The target is the head decoration protein from Clostridia.

Target sequence: MIQETFVYENIFAGNVMPVVTETGTVAEKQEIQQFAIVELDANGFVVAPAGEEIDVNKAYAIAAEAVTTKAEETKKIVLYMTGEFNENKIVAPEGKTVSDYKVALRKLGIFLKPTV

Starting minibinder: GYTVTINELDDDGDLVELPGTIDATVDGDTVSGTITYKNLDDEDVLVTFTLPKDQADSNHIFPNKVGDRRVFFQFRRVQ

Co-folded model of the target and the binder:
């Protein structure tokens, strides 16, 4: 028998906007953190935003789980497409803040809010 | 009381809904109890949970890792 404790992360900041999930495919050579903002690459694979000029308007979703891929490897990932999220739990890429993404994410139906 | 929807990722990365049983107790603003199900490897699973009642009542979809399996729980209040 497997015995585990449910891990409650305080990620949700409201219930007016429905939480919608979708599955994506993570590109090779990625390190996606749980609750990280992700993009799609030109082939439609999920990637972490990276590089010297990150465009916040390329935001696609919030990673519901952490996923790491090696060279020549892809993996599935569950993504939050819409909902109301605790901004203190969201992971922004290096060189950006969560605040930099607030307008772009709102346009997707992803609302960032503080919680107590 | 409460029901729970259990979705587990299979080896191909597809979500599979699994039947399960929830035993929940409300104590003020907290809901706690157990979830029991068989995973995709036909193993018996017992999950103990505690969460705020407003979170349990909000139809949120919570990510978890149970053994080596990636699983998502969604609680629903029933009359």

Every structure and binding effect here is computed rather than measured.

## Trial 1: F49L and P63E

Together, F49L and P63E seem to diminish predicted affinity sharply. In the starting binder, Phe49 rests against target Phe6 and Pro63 against target Ala64. The variant cannot be placed reliably on the target, so contacts cannot explain the loss.

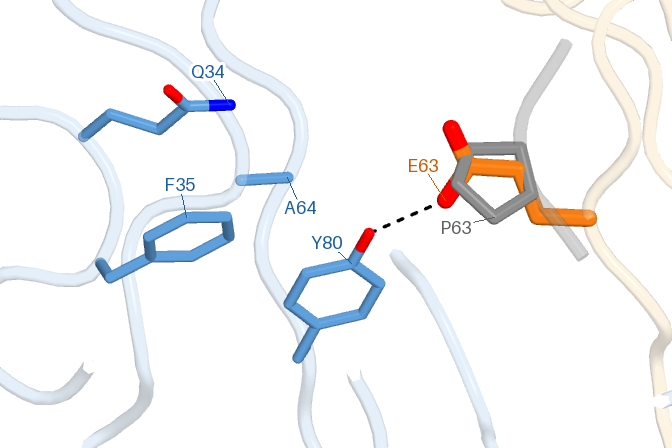
P63E near target Gln34, Phe35, Ala64 and Tyr80, with the old side chain gray, the new one orange and target residues blue. Each close-up shows one of several predicted models, with close polar atoms joined by dashes; only those that persist from model to model count as bonds in the text.

## Trial 2: N64Q and G67A

Introduced into the starting binder, N64Q and G67A improve predicted binding. The longer Gln64 keeps asparagine's contacts with target Phe6 and Val7, including a hydrogen bond to the Val7 backbone. Ala67 keeps a backbone bond to target Glu4 and adds packing against target Ile2. Either change could be responsible, and both enter the current lead.

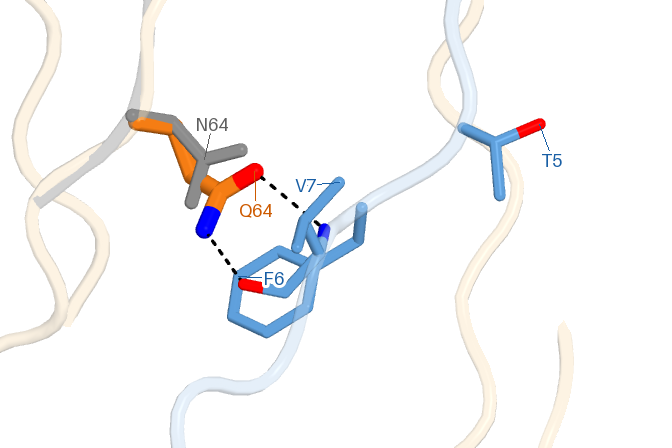
N64Q beside target Thr5, Phe6 and Val7.

## Trial 3: L15I and T48Y

With L15I and T48Y, modelled binding is comparable to the current lead, which stays. Ile15 gives up leucine's contact with target Val78, but binder Leu9 picks it up. Tyr48 bonds to target Glu4 and Phe6 backbone to backbone, as threonine did, which may explain the tolerance.

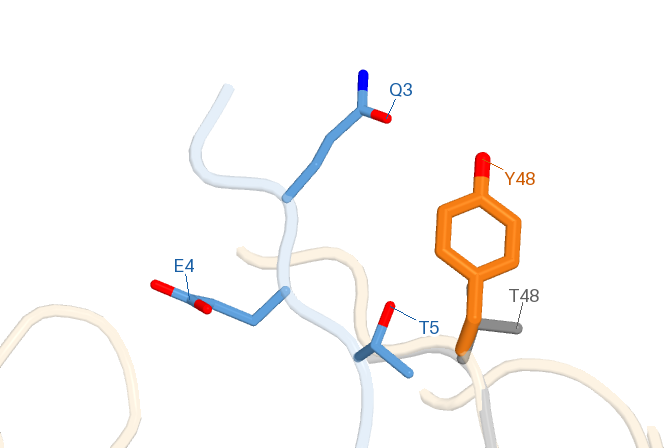
T48Y beside target Gln3, Glu4 and Thr5.

## Trial 4: D44L and L51W

The thing to know about D44L with L51W is that it greatly weakens the predicted interaction. Asp44 paired with the backbone of target Ile2, and Leu51 lay against target Phe6 and Tyr8. Tryptophan may be too bulky there, but no dependable model of the complex emerges to check this.

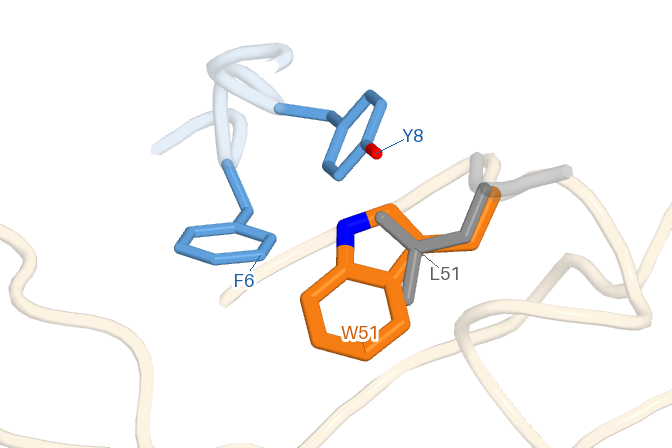
L51W beside target Phe6 and Tyr8.

## Trial 5: F75W

F75W moves predicted affinity up and joins the current lead. Both rings sit against target Phe6, and the larger tryptophan plausibly covers it better. The gain comes even though binder Gln64 stops packing against target Val7.

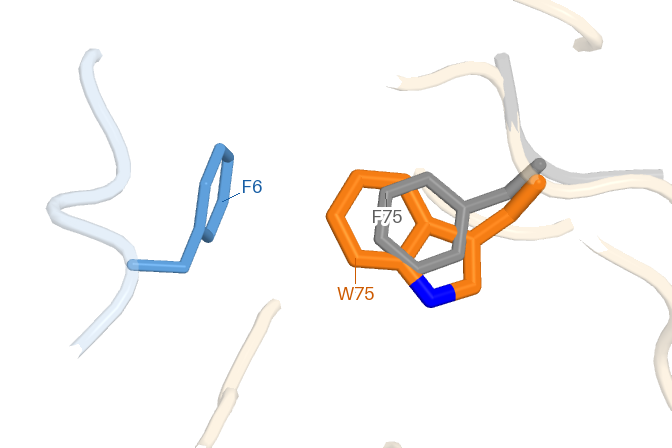
F75W beside target Phe6.

## Trial 6: I6L and F62Q

I6L and F62Q appear to cut predicted affinity severely. Binder position 6 has no consistent target contact in either form. Gln62 still touches target Phe6, Tyr8 and Phe12, but a polar amide is probably a poor substitute for phenylalanine among three aromatic rings.

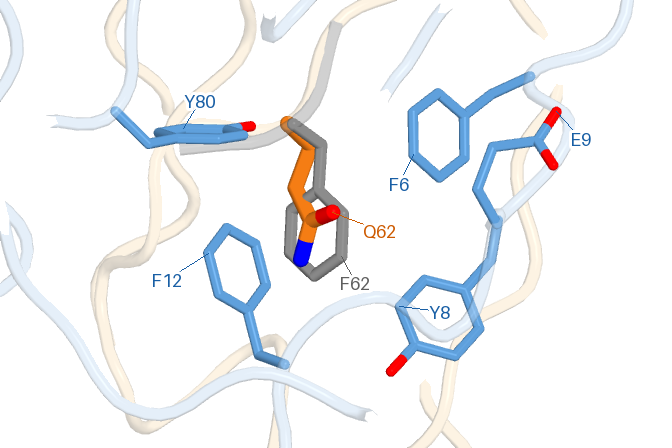
F62Q among target Phe6, Tyr8, Glu9, Phe12 and Tyr80.

## Trial 7: L46I and F62Y

In this binder, L46I and F62Y impair predicted binding. Ile46 keeps its backbone bonds while its packing shifts from target Gln3 to Met1. Tyr62 meets the same three target rings as phenylalanine, though its hydroxyl may be awkward to bury. The two effects cannot be separated.

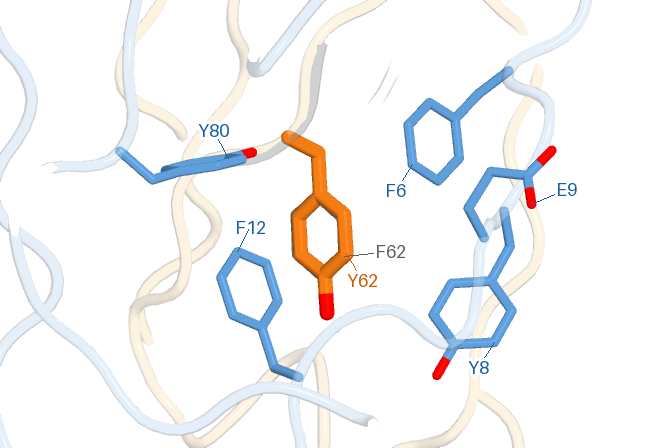
F62Y among target Phe6, Tyr8, Glu9, Phe12 and Tyr80.

## Trial 8: V47K and Q55M

V47K and Q55M leave modelled binding far below the current lead. Lys47 adds a salt bridge to target Glu4, and Met55 reaches target Asn10 as well as Tyr8. However, a charged residue now replaces valine against target Phe6, and binder Ser58 loses hold of target Asn15. Either cost might outweigh the new contacts.

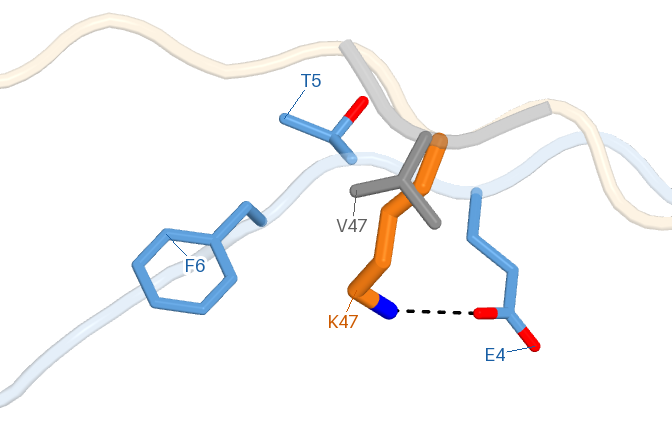
V47K beside target Glu4, Thr5 and Phe6.

## Trial 9: E43D

E43D leaves the predicted interaction essentially alone and is not kept. The shorter aspartate still touches target Ile2, suggesting that glutamate's reach is unnecessary. Binder Ile61 slips off target Val19 at no evident cost.

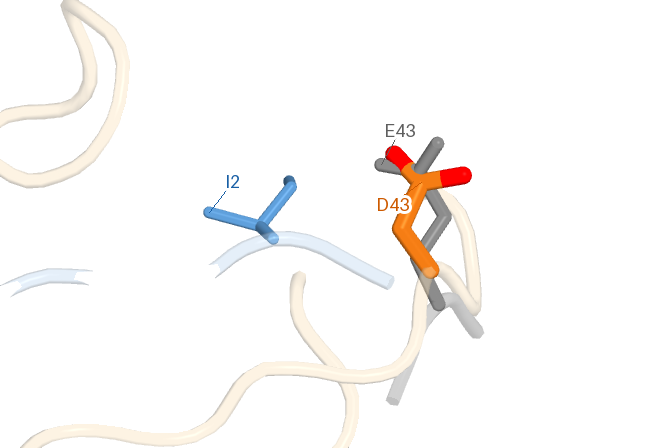
E43D beside target Ile2.

## Trial 10: E43D and L46F

For E43D with L46F, predicted affinity is about flat, so the current lead stands. Asp43 now only grazes target Ile2, and Phe46 trades target Gln3 for Met1. Its backbone bonds to target Ile2 and Glu4 persist and may matter more than the side chain.

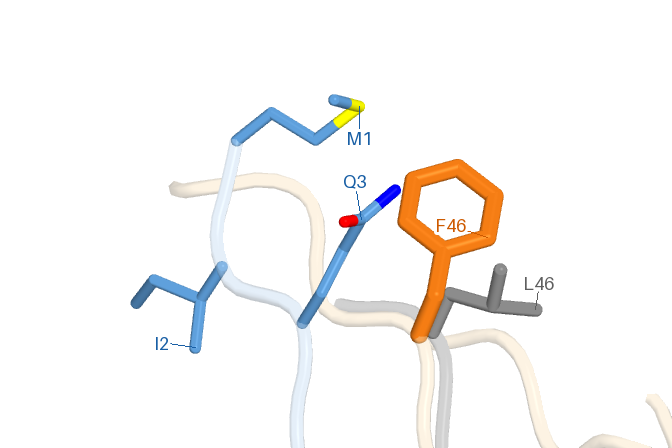
L46F beside target Met1, Ile2 and Gln3.

## Trial 11: E43I

E43I seems to leave computed affinity intact and is not adopted. Isoleucine leans on target Ile2 just as glutamate did, so a more hydrophobic partner apparently earns nothing here.

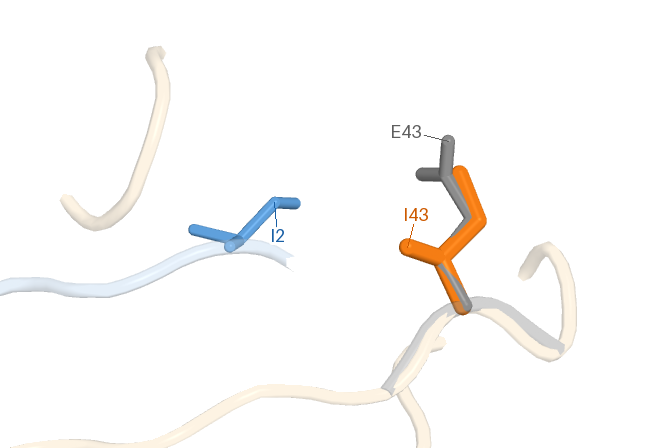
E43I beside target Ile2.

## Trial 12: E43K and R70F

Introducing E43K and R70F impairs predicted binding. Lys43 only brushes target Ile2. Arg70 made a salt bridge with target Glu65 and a hydrogen bond to the backbone of target Lys76, while Phe70 merely rests against that glutamate. Since position 43 has been tolerant, losing arginine is the likelier cause.

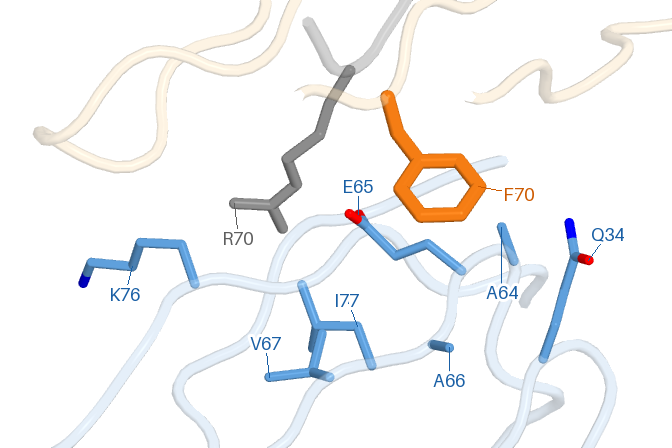
R70F near target Ala64, Glu65, Val67 and Lys76.

## Trial 13: S58T

With S58T, modelled binding falls far short of the current lead. Threonine still touches target Asn15 but loses serine's hydrogen bond to it. The extra methyl group may turn the hydroxyl away or displace this binder loop.

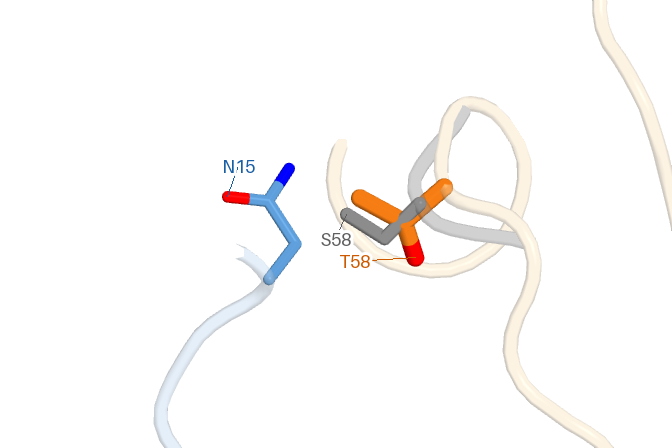
S58T beside target Asn15.

## Trial 14: D44G and R70K

D44G and R70K weaken the predicted interaction. Gly44 keeps the backbone bond to target Ile2, though glycine may loosen the binder's strand. Lys70 preserves the salt bridge with target Glu65 but loses the bond to target Lys76, hinting that charge alone cannot replace arginine.

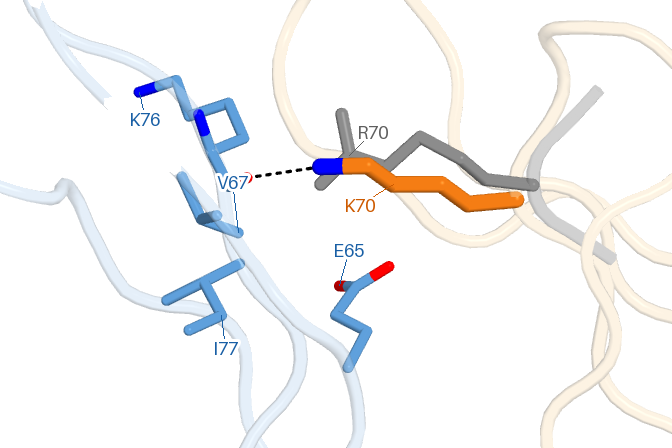
R70K near target Glu65, Val67, Lys76 and Ile77.

## Trial 15: Q55D and A67G

Q55D and A67G send predicted affinity up, and both enter the current lead. Asp55 keeps glutamine's packing against target Tyr8 and adds a hydrogen bond to it. Position 67 returns to glycine, still bonded to target Glu4, while binder Gln64 gains a bond to the backbone of target Thr5. The new bonds plausibly help, but neither change is tested alone.

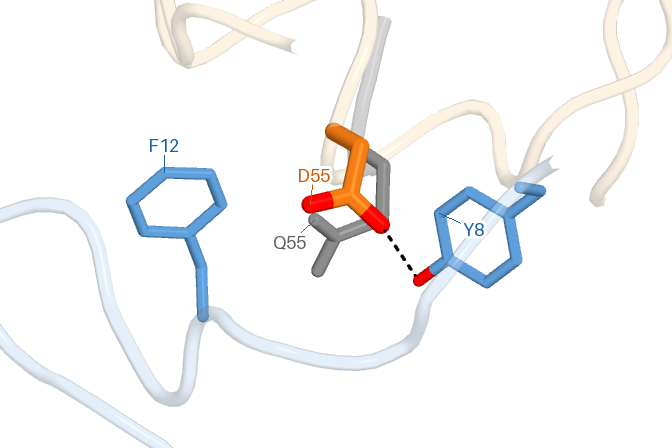
Q55D beside target Tyr8 and Phe12.

## Trial 16: I61Y

I61Y seems to diminish predicted affinity greatly. Ile61 nestled against target Val19 and Thr21. Tyrosine swaps the Val19 contact for packing against target Tyr80 and keeps its backbone bond there. Losing Val19 was tolerated in trial 9, so the ring's size or shape may be the problem.

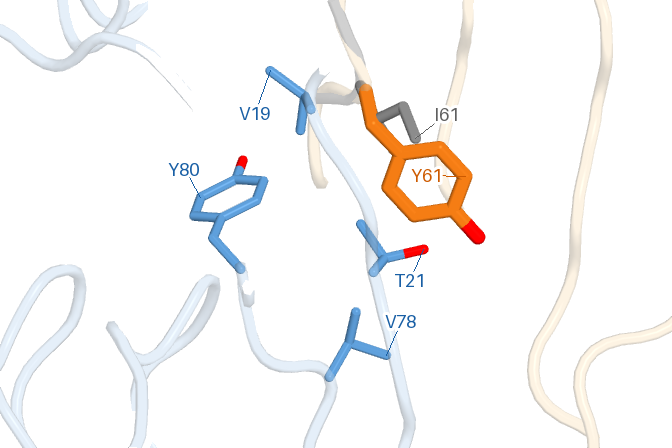
I61Y among target Val19, Thr21, Val78 and Tyr80.

## Trial 17: L15D and L46Y

Placed in the current lead, L15D and L46Y badly impair predicted binding. Leu15 lay against target Val78, whereas Asp15 makes no lasting contact. Tyr46 has the same contacts as the tolerated Phe46, so suspicion falls on putting a charge near a hydrophobic patch.

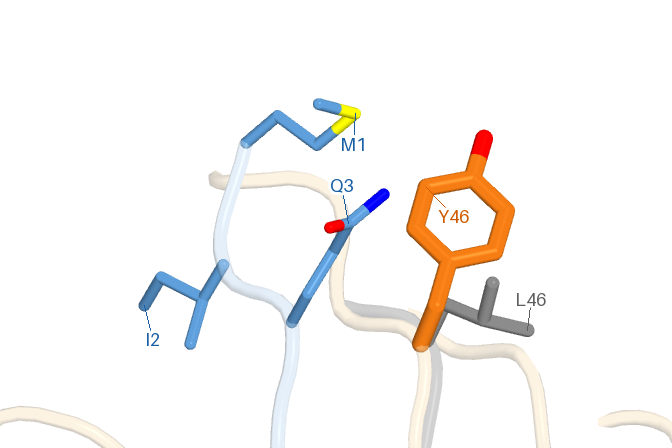
L46Y beside target Met1, Ile2 and Gln3.

## Trial 18: I61R and Q64L

With I61R and Q64L, modelled binding is much reduced. Arg61 exchanges packing against target Val19 and Thr21 for a hydrogen bond to that threonine. Leu64 still touches target Phe6 but has no amide to bond with the backbone of target Thr5 and Val7. Both losses could contribute.

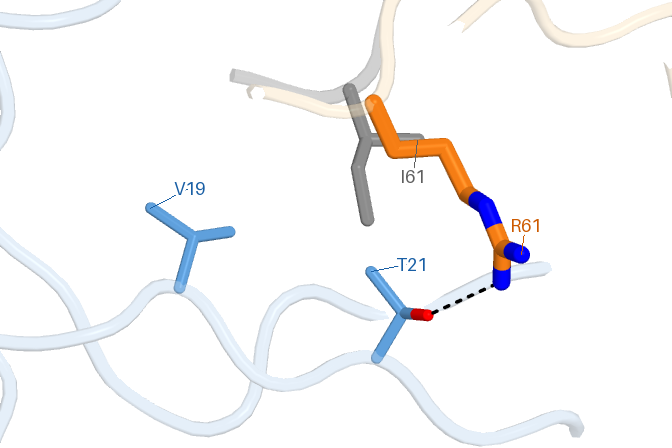
I61R beside target Val19 and Thr21.

## Trial 19: N39D and Q64N

N39D and Q64N weaken the predicted interaction. Binder position 39 hardly reaches target Ile2 in either form. Asn64 stays against target Phe6 but loses glutamine's bonds to target Thr5 and Val7. Asparagine did reach Val7 in the starting binder, so any advantage of length probably depends on its surroundings.

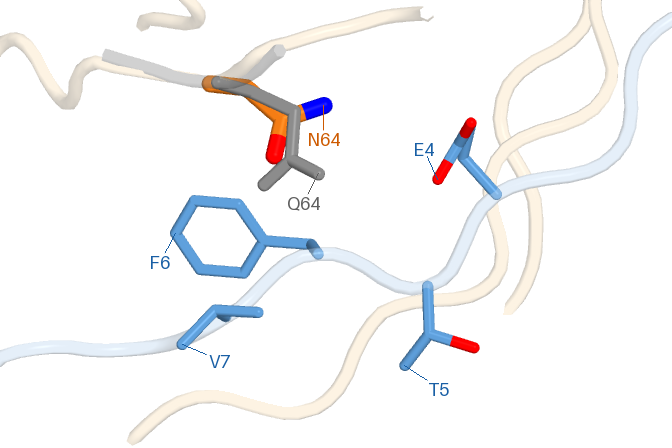
Q64N beside target Glu4, Thr5, Phe6 and Val7.

## The final design

The best design comes from trial 15. It differs from the start by Q55D, N64Q and F75W, and is predicted to bind far better.

Final sequence: GYTVTINELDDDGDLVELPGTIDATVDGDTVSGTITYKNLDDEDVLVTFTLPKDDADSNHIFPQKVGDRRVFFQWRRVQ

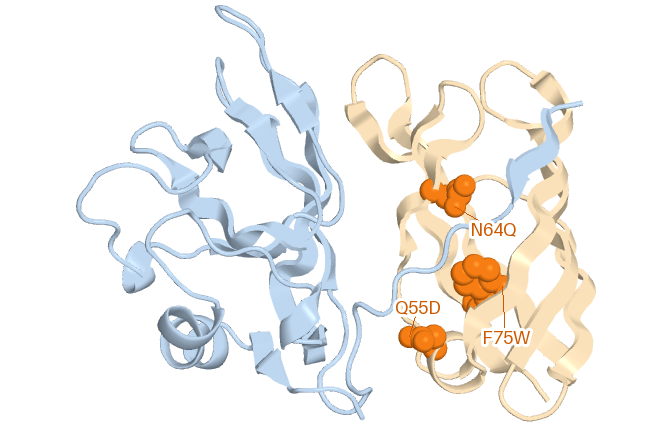
The final complex, with the target pale blue, the binder pale orange and side chains that differ from the start as orange spheres.

## What this target wants

The predictions favor a binder strand that pairs with target Ile2, Glu4 and Phe6 through the backbone of binder positions 44, 46 and 48. Side chains at 43, 46 and 48 have some freedom. Target Phe6, Tyr8 and Phe12 appear to want hydrophobic cover, supplied by binder Val47, Phe49, Leu51, Phe62 and Trp75. Only for Trp75 is a gain traced to a single change.

Around that core, the models favor aliphatic side chains, with binder Ile61 on target Val19 and Thr21, and binder Leu15 on target Val78. They also favor well-placed polar groups: binder Asp55 to target Tyr8, Ser58 to target Asn15, Gln64 to the target backbone, and Arg70 to target Glu65 and Lys76.

The clearest binder changes to avoid are S58T and I61Y, each predicted to be very costly alone. Paired changes also suggest avoiding charge at 15, 47 or 61, added polarity at 62, extra bulk at 51, and replacement of Gln64 or Arg70.